The target was a bacterial Rieske domain-containing protein; the sequence used may be just one domain of it. The site combined a short helix, several strands and nearby loops, and the binder was a nanobody (VHH). Binding effects were predicted from computer-built interfaces, so neither structures nor outcomes were measured.

Target sequence: MIERSEALRSKPVGKAAGESTVRIDLGTPSEVRARLPFCINFAGNTWRLCAVDDELVVHDAVCPHALGPLVDEPTEAEQPGQVECPWHGFRFDVRTGRSSDGRRLRLRTPPRLVEDTASGTLTLVMR

Starting nanobody: QVQLVESGGGLVQPGRSLRLSCAASGYSIRYFTPAWYRQAPGKQRELVASIRANGRTYYADSVKGRFTISRDNGKNTVYLQMNSLKPEDTAVYYCNVNPGSYWGQGTQVTVSS

Here is the predicted structure of the unmutated complex.
Amino acid sequence: MIERSEALRSKPVGKAAGESTVRIDLGTPSEVRARLPFCINFAGNTWRLCAVDDELVVHDAVCPHALGPLVDEPTEAEQPGQVECPWHGFRFDVRTGRSSDGRRLRLRTPPRLVEDTASGTLTLVMR
Amino acid sequence: QVQLVESGGGLVQPGRSLRLSCAASGYSIRYFTPAWYRQAPGKQRELVASIRANGRTYYADSVKGRFTISRDNGKNTVYLQMNSLKPEDTAVYYCNVNPGSYWGQGTQVTVSS
């Protein structure tokens, strides 16, 4: 059951009031790729964009343990697509958001990265 | 709340140098990848240079070897040293830290005899 909107009072209840979907245009794919990896503040949180095997990936830039920065790849990673918090050494897989170091933490679900076919730009979208 | 202030532009002869600065306030640039863009009249904005948190840089082919981006996290400032300027470098230069949202006002660079 989804909550309702207050916009239509006669039977009002539905989607979140005020802001149901937010988006930010990042620019063309080539501009985005030339700047990777980077952090971005969006929708009240800090996210990180990177490329793993040429695939664009978005993940939470904030470690769930103590809120440290997830902006560095581990120096001796066994697989690509990992980030490590420098405060306590927690490691995460950037694609799944799951711990990759035997611990049991999980990153928040990131915004979606979509390509706007009309403009040819990449956009982050969050509900 | 968040503010970017570009400075350092001007009118110079070909072959001369300029140094652009971008001072950020309202949040720390430390974990971001600041970038310089430029836009000439009638043209699309283009990425000129960027500098990652770890110091690694990117340059557009048209400026490689002539431009140098740097950062000073303690001053929350990004720089663009532009050497061997050419008329085709004429543009408004913009600093950007948070992609898609925070832009400075721009600083005009004009290279002309």

Numbering runs sequentially along each chain, with no antibody scheme. The site comprised target E31, A34 and R35 in the helix; I24, D25, L26, F38, C39, I40, N41 and T46 in strands; and L36, P37, P69 and V71 in loops. Each design edited the incumbent, the best nanobody so far, and was compared with it.

## Design 1: R30K

Binder R30, in CDR1, had no steady contact with the target. Swapping it for lysine was expected to make little difference, and the starting design remained the incumbent. The pose shifted, but K30 found no lasting partner either, as might suit a charge-preserving edit outside the interface.

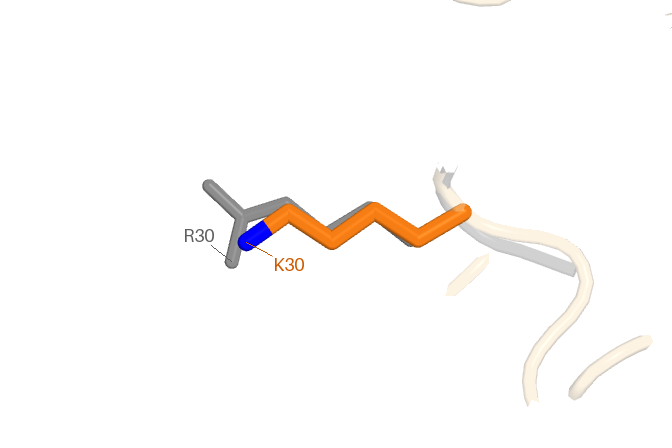
R30K, with no target residue near enough to draw; in close-ups, old side chains are gray, new ones orange and target residues blue. The close-ups each come from a single predicted structure, whose polar contacts are dashed; only those that persist from model to model count as bonds in the text.

## Design 2: Y31W + N96F

In CDR1, binder Y31 rested against target P69 and V71. In CDR3, N96 hydrogen-bonded to target R35, including through its own backbone. The double edit was far less likely to bind, by the model, and was dropped. No reliable pose emerged. Phenylalanine lacks asparagine's hydrogen-bonding side chain and tryptophan needs more room than tyrosine, so either edit could have been responsible.

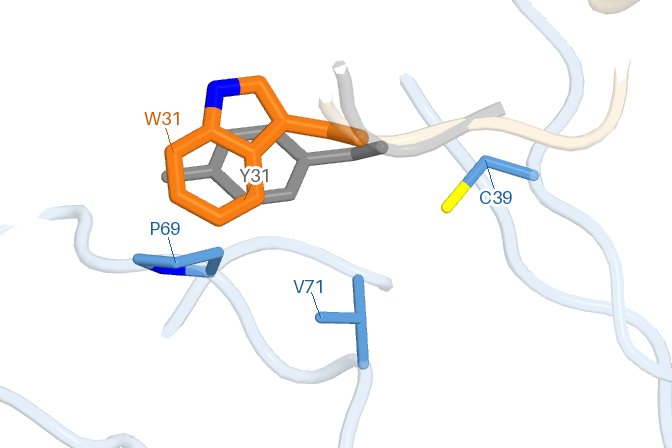
Y31W laid onto the earlier design's pose, with target C39, P69 and V71.

## Design 3: R56G

Binder R56 sat in CDR2 without consistently touching the target. Glycine there was expected to help, and this design became the incumbent. G56 made no steady contact either, so the contacts did not explain the gain.

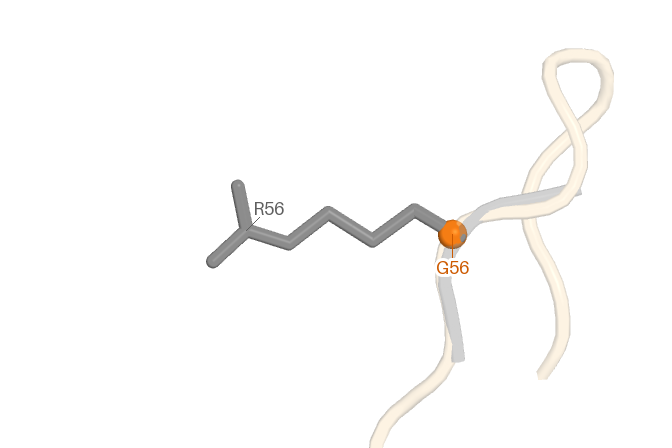
R56G, with the old binder laid onto the new pose and no target residue near enough to draw.

## Design 4: Y58W

Binder Y58, in CDR2, lay against A34 of the target helix. By the model, the tryptophan version was more likely to bind, and it was carried forward alongside R56G. W58 still covered A34, while binder S50 gained a hydrogen bond to that residue's backbone and binder R52 gained packing against target L36. The broader ring probably covered the small alanine better and helped seat CDR2.

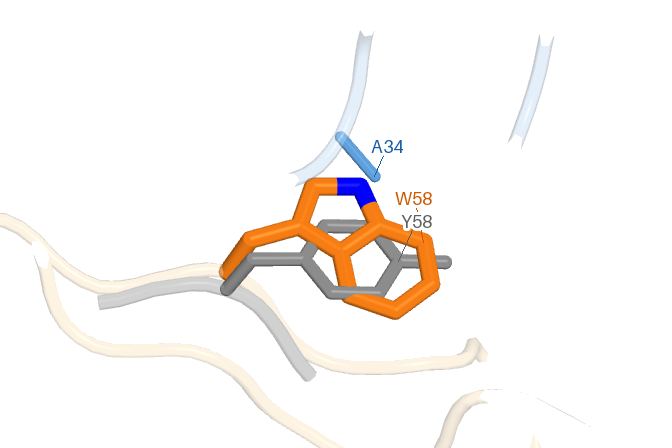
Y58W beside target A34.

## Design 5: F32L

Binder F32, in CDR1, lay across target C39, I40 and N41. Leucine was expected to hurt badly and was not kept. L32 reached C39 and I40 but not N41, and the pose moved. Binder T33 lost its packing on target R35 and a hydrogen bond to that residue's backbone, and binder L47 left target E31. A branched side chain apparently could not span the strand as the flat ring had.

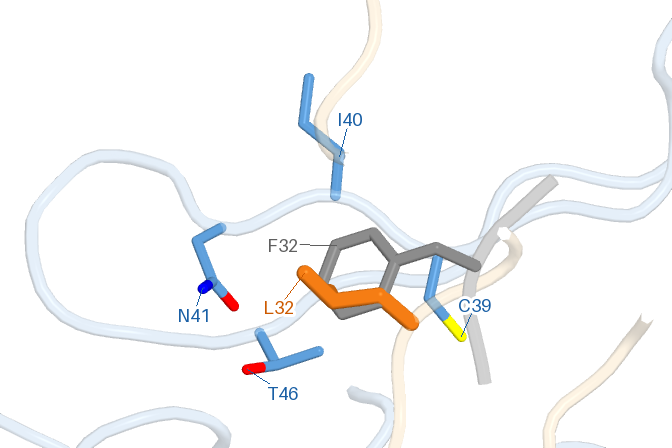
F32L with target C39, I40, N41 and T46.

## Design 6: G100K

Binder G100, in CDR3, only grazed target I24 and D25. With lysine there, the model made binding much less likely, and the incumbent stood. K100 hydrogen-bonded to the backbone of target D25 and packed against L26 and I40, but the pose shifted. Binder T33 lost a hydrogen bond to target R35, binder L47 left target E31, and binder R52 left target L36. Fitting in the long side chain seemed to cost more than its contacts returned.

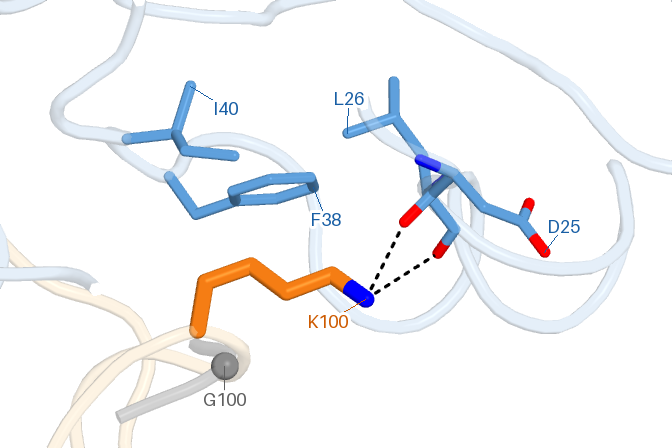
G100K, with the old binder laid onto the new pose, beside target D25, L26, F38 and I40.

## Design 7: T33Q + S50W

Binder T33, in CDR1, packed against target R35 and F38 and hydrogen-bonded with R35 and the backbone of P37. S50, in CDR2, bonded to the backbone of target A34. Together the edits were expected to hurt, and both were discarded.

Q33 kept the R35 bonds but lost the packing and the P37 bond, while W50 still bonded to A34. Binder Y37 and L47 gained packing on the target helix, although L47 left E31. Binder Y31 came off target V71, and binder R52 off target L36. The larger side chains may have crowded the interface, but their effects could not be separated.

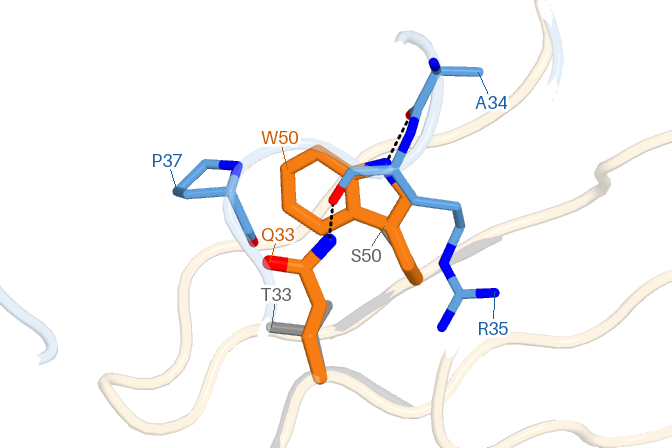
T33Q + S50W, with the old binder laid onto the new pose, beside target A34, R35 and P37.

## Design 8: Y27Q + Y31F

Both edits fell in CDR1, where binder Y27 brushed target N41 and Y31 packed against target P69 and V71. The pair made binding more likely, by the model, and joined R56G and Y58W in the incumbent. Contacts were essentially unchanged. Shedding a hydroxyl at position 31 may have suited the nonpolar proline and valine, but neither edit could be credited alone.

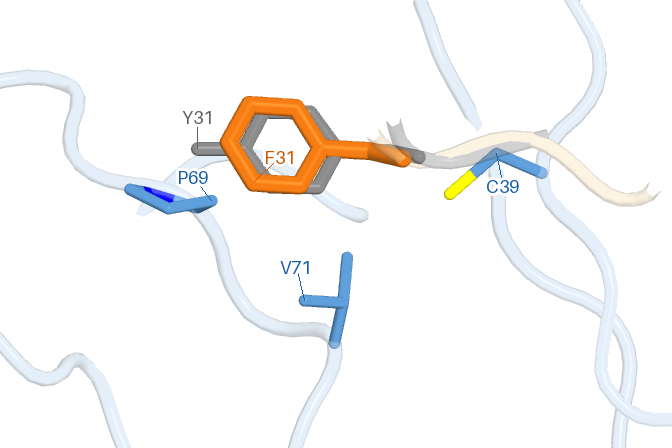
Y31F with target C39, P69 and V71.

## Design 9: F32K

Lysine replaced binder F32, whose ring covered target C39, I40 and N41. A large loss in binding was expected, so phenylalanine stayed. In a shifted pose, K32 only skimmed target F38, C39 and N41. Binder Q27 moved onto N41, and binder F31 gained packing and a backbone hydrogen bond with C39. However, binder T33 left target F38, binder L47 left target E31, and binder V97 lost its backbone bond to target R35. A flexible, charged chain was probably poor cover for this largely nonpolar patch.

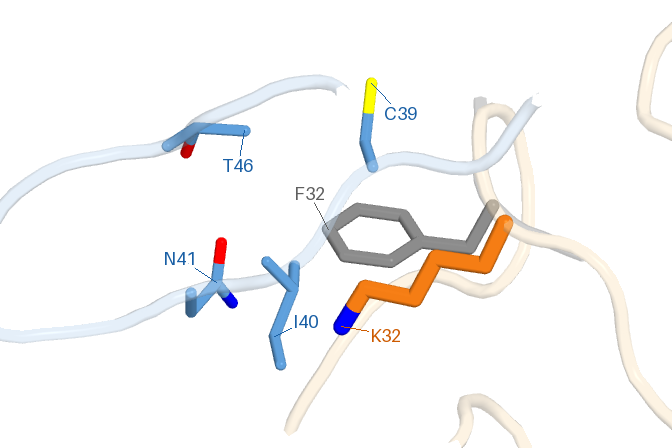
F32K with target C39, I40, N41 and T46.

## Design 10: F32T

Here binder F32, packed along target C39 to N41, became threonine. The design was far less likely to bind, by the model, and was set aside. T32 hardly reached target F38 and C39, and the pose moved. Binder F31 again engaged C39 and binder N98 met F38, but the contacts of binder T33, L47 and S50 with target F38, E31 and A34, respectively, were lost. Threonine seemed too small to fill the ring's place.

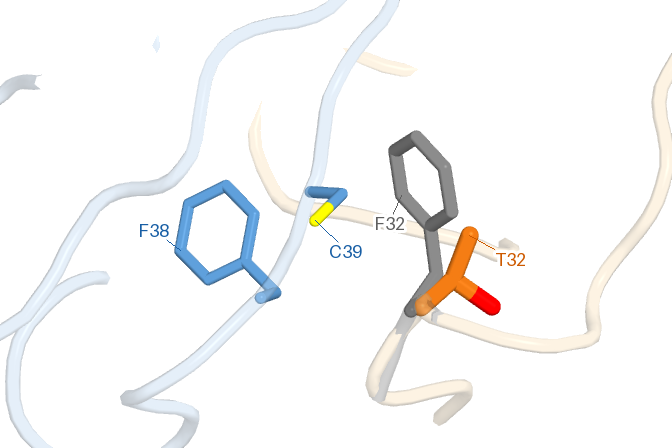
F32T, with the old binder laid onto the new pose, beside target F38 and C39.

## Design 11: R52F

Binder R52, in CDR2, lay along target loop residues L36 and P37. Phenylalanine was expected to hurt severely, and arginine was retained. F52 kept both contacts and added target R35, which binder L47 also reached. Yet binder F32 lost target I40, and binder V97 lost its backbone bond to R35. The rigid ring may have disturbed the fit where arginine could bend along the loop.

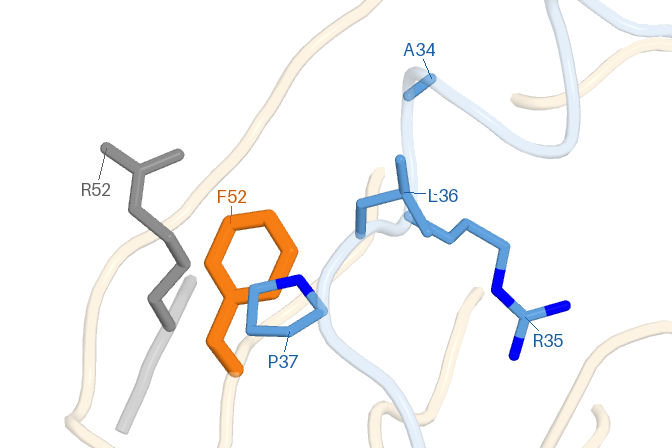
R52F with target A34, R35, L36 and P37.

## Design 12: T33A

Binder T33 packed against target R35 and F38, bonding to R35 through its own backbone and to the backbone of target P37. Trimming it to alanine left binding about as likely, by the model, and the incumbent stayed. A33 kept the R35 bond and F38 contact but lost the rest, while binder R52 gained a hydrogen bond to the backbone of target L36. The threonine hydroxyl thus looked dispensable, perhaps offset by that new bond.

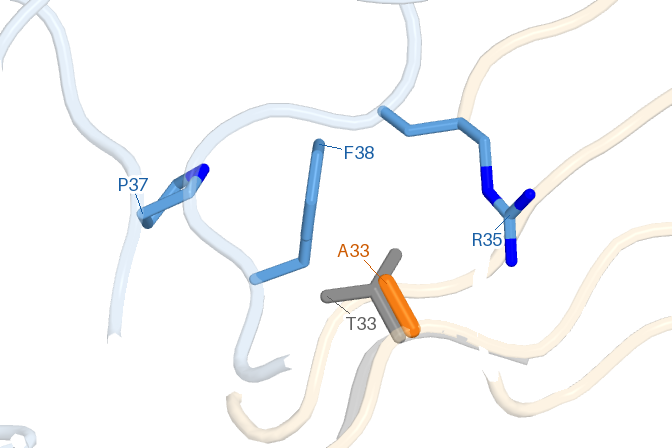
T33A with target R35, P37 and F38.

## Design 13: W58Q

Binder W58 covered target A34. Changing it to glutamine was expected to hurt, so tryptophan remained. Q58 still touched A34, but binder L47 lost target E31. Together with the earlier gain from tyrosine to tryptophan, this suggested that a broad aromatic face suited the helix better than a slim polar chain.

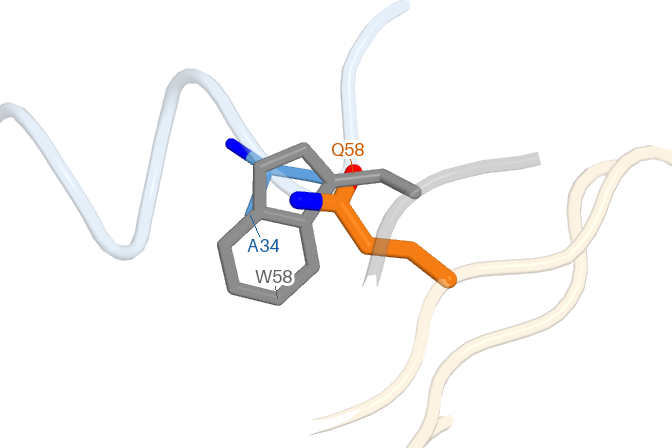
W58Q beside target A34.

## Design 14: F32I

Isoleucine took the place of binder F32 over target C39, I40 and N41. By the model, binding became much less likely, and the edit was rejected. I32 held only C39. Binder L47 moved from target E31 to A34 and R35, while binder T33 lost its R35 packing and binder S50 its A34 bond. As with leucine, being hydrophobic was apparently not enough without the ring's shape and reach.

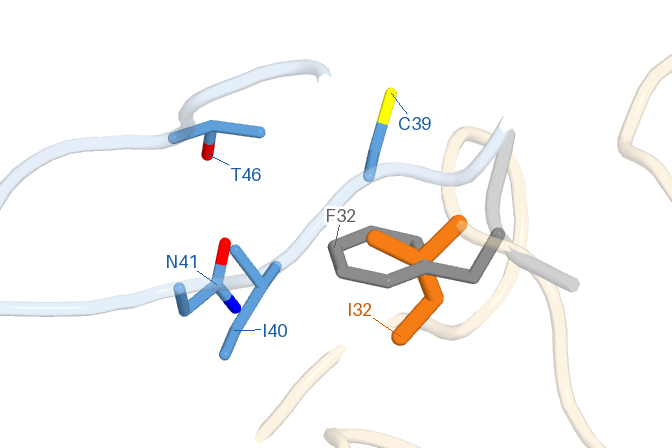
F32I with target C39, I40, N41 and T46.

## Design 15: F31G

Binder F31 packed against target P69 and V71. Removing its side chain was expected to hurt, and the incumbent was kept. G31 merely grazed target C39, so uncovering the nonpolar loop patch was the likely cost.

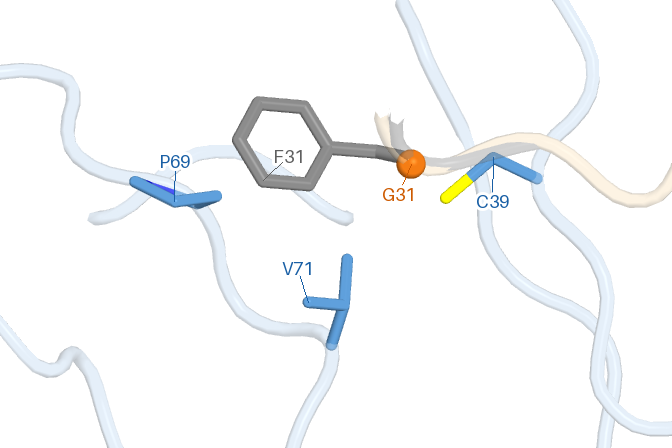
F31G with target C39, P69 and V71.

## Design 16: N98I + G100S

In CDR3, binder N98 packed against target I40 and N41 and hydrogen-bonded to the N41 backbone, while G100 skimmed target I24 and D25. The model made this pair far less likely to bind, and it was dropped. No dependable pose was found. Isoleucine removed a hydrogen-bonding side chain and serine added bulk where there had been none; either might have mattered.

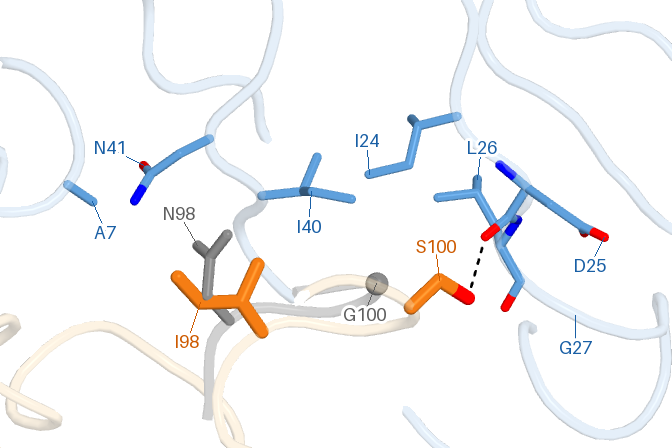
N98I + G100S with target A7, I24, D25, L26, G27, I40 and N41.

## Final design and target preferences

The best design overall was design 8, carrying Y27Q + Y31F + R56G + Y58W. Its modelled interface was confident, and it was predicted to be far more likely to bind than the starting nanobody.

Final nanobody: QVQLVESGGGLVQPGRSLRLSCAASGQSIRFFTPAWYRQAPGKQRELVASIRANGGTWYADSVKGRFTISRDNGKNTVYLQMNSLKPEDTAVYYCNVNPGSYWGQGTQVTVSS

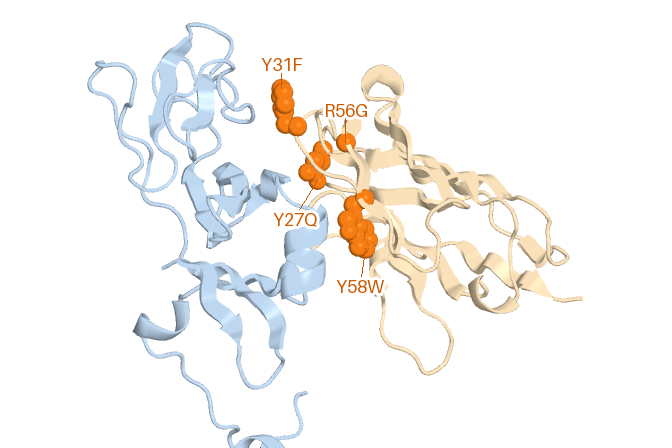
The final complex, with the target pale blue, the binder pale orange and side chains that differ from the start as orange spheres.

Target R35 was the hub of this interface, hydrogen-bonded by binder T33, Y37, N96 and V97 and flanked by binder A35 and P99. Binder S50 bonded to the target backbone at A34, and binder N98 at N41.

The predictions favored aromatic side chains around that network: phenylalanine at binder position 32 across target C39 to N41, a ring at 31 against target P69 and V71, and tryptophan at 58 over target A34. They also favored arginine at 52 along target L36 and P37 and glycine at 56, and accepted either threonine or alanine at 33. Keeping binder S50, N96 and N98 looked prudent, though each was changed only as part of a pair. The edits to avoid were non-aromatic replacements at 31, 32 or 58, phenylalanine at 52 and lysine at 100; those last two added local contacts while loosening the wider interface.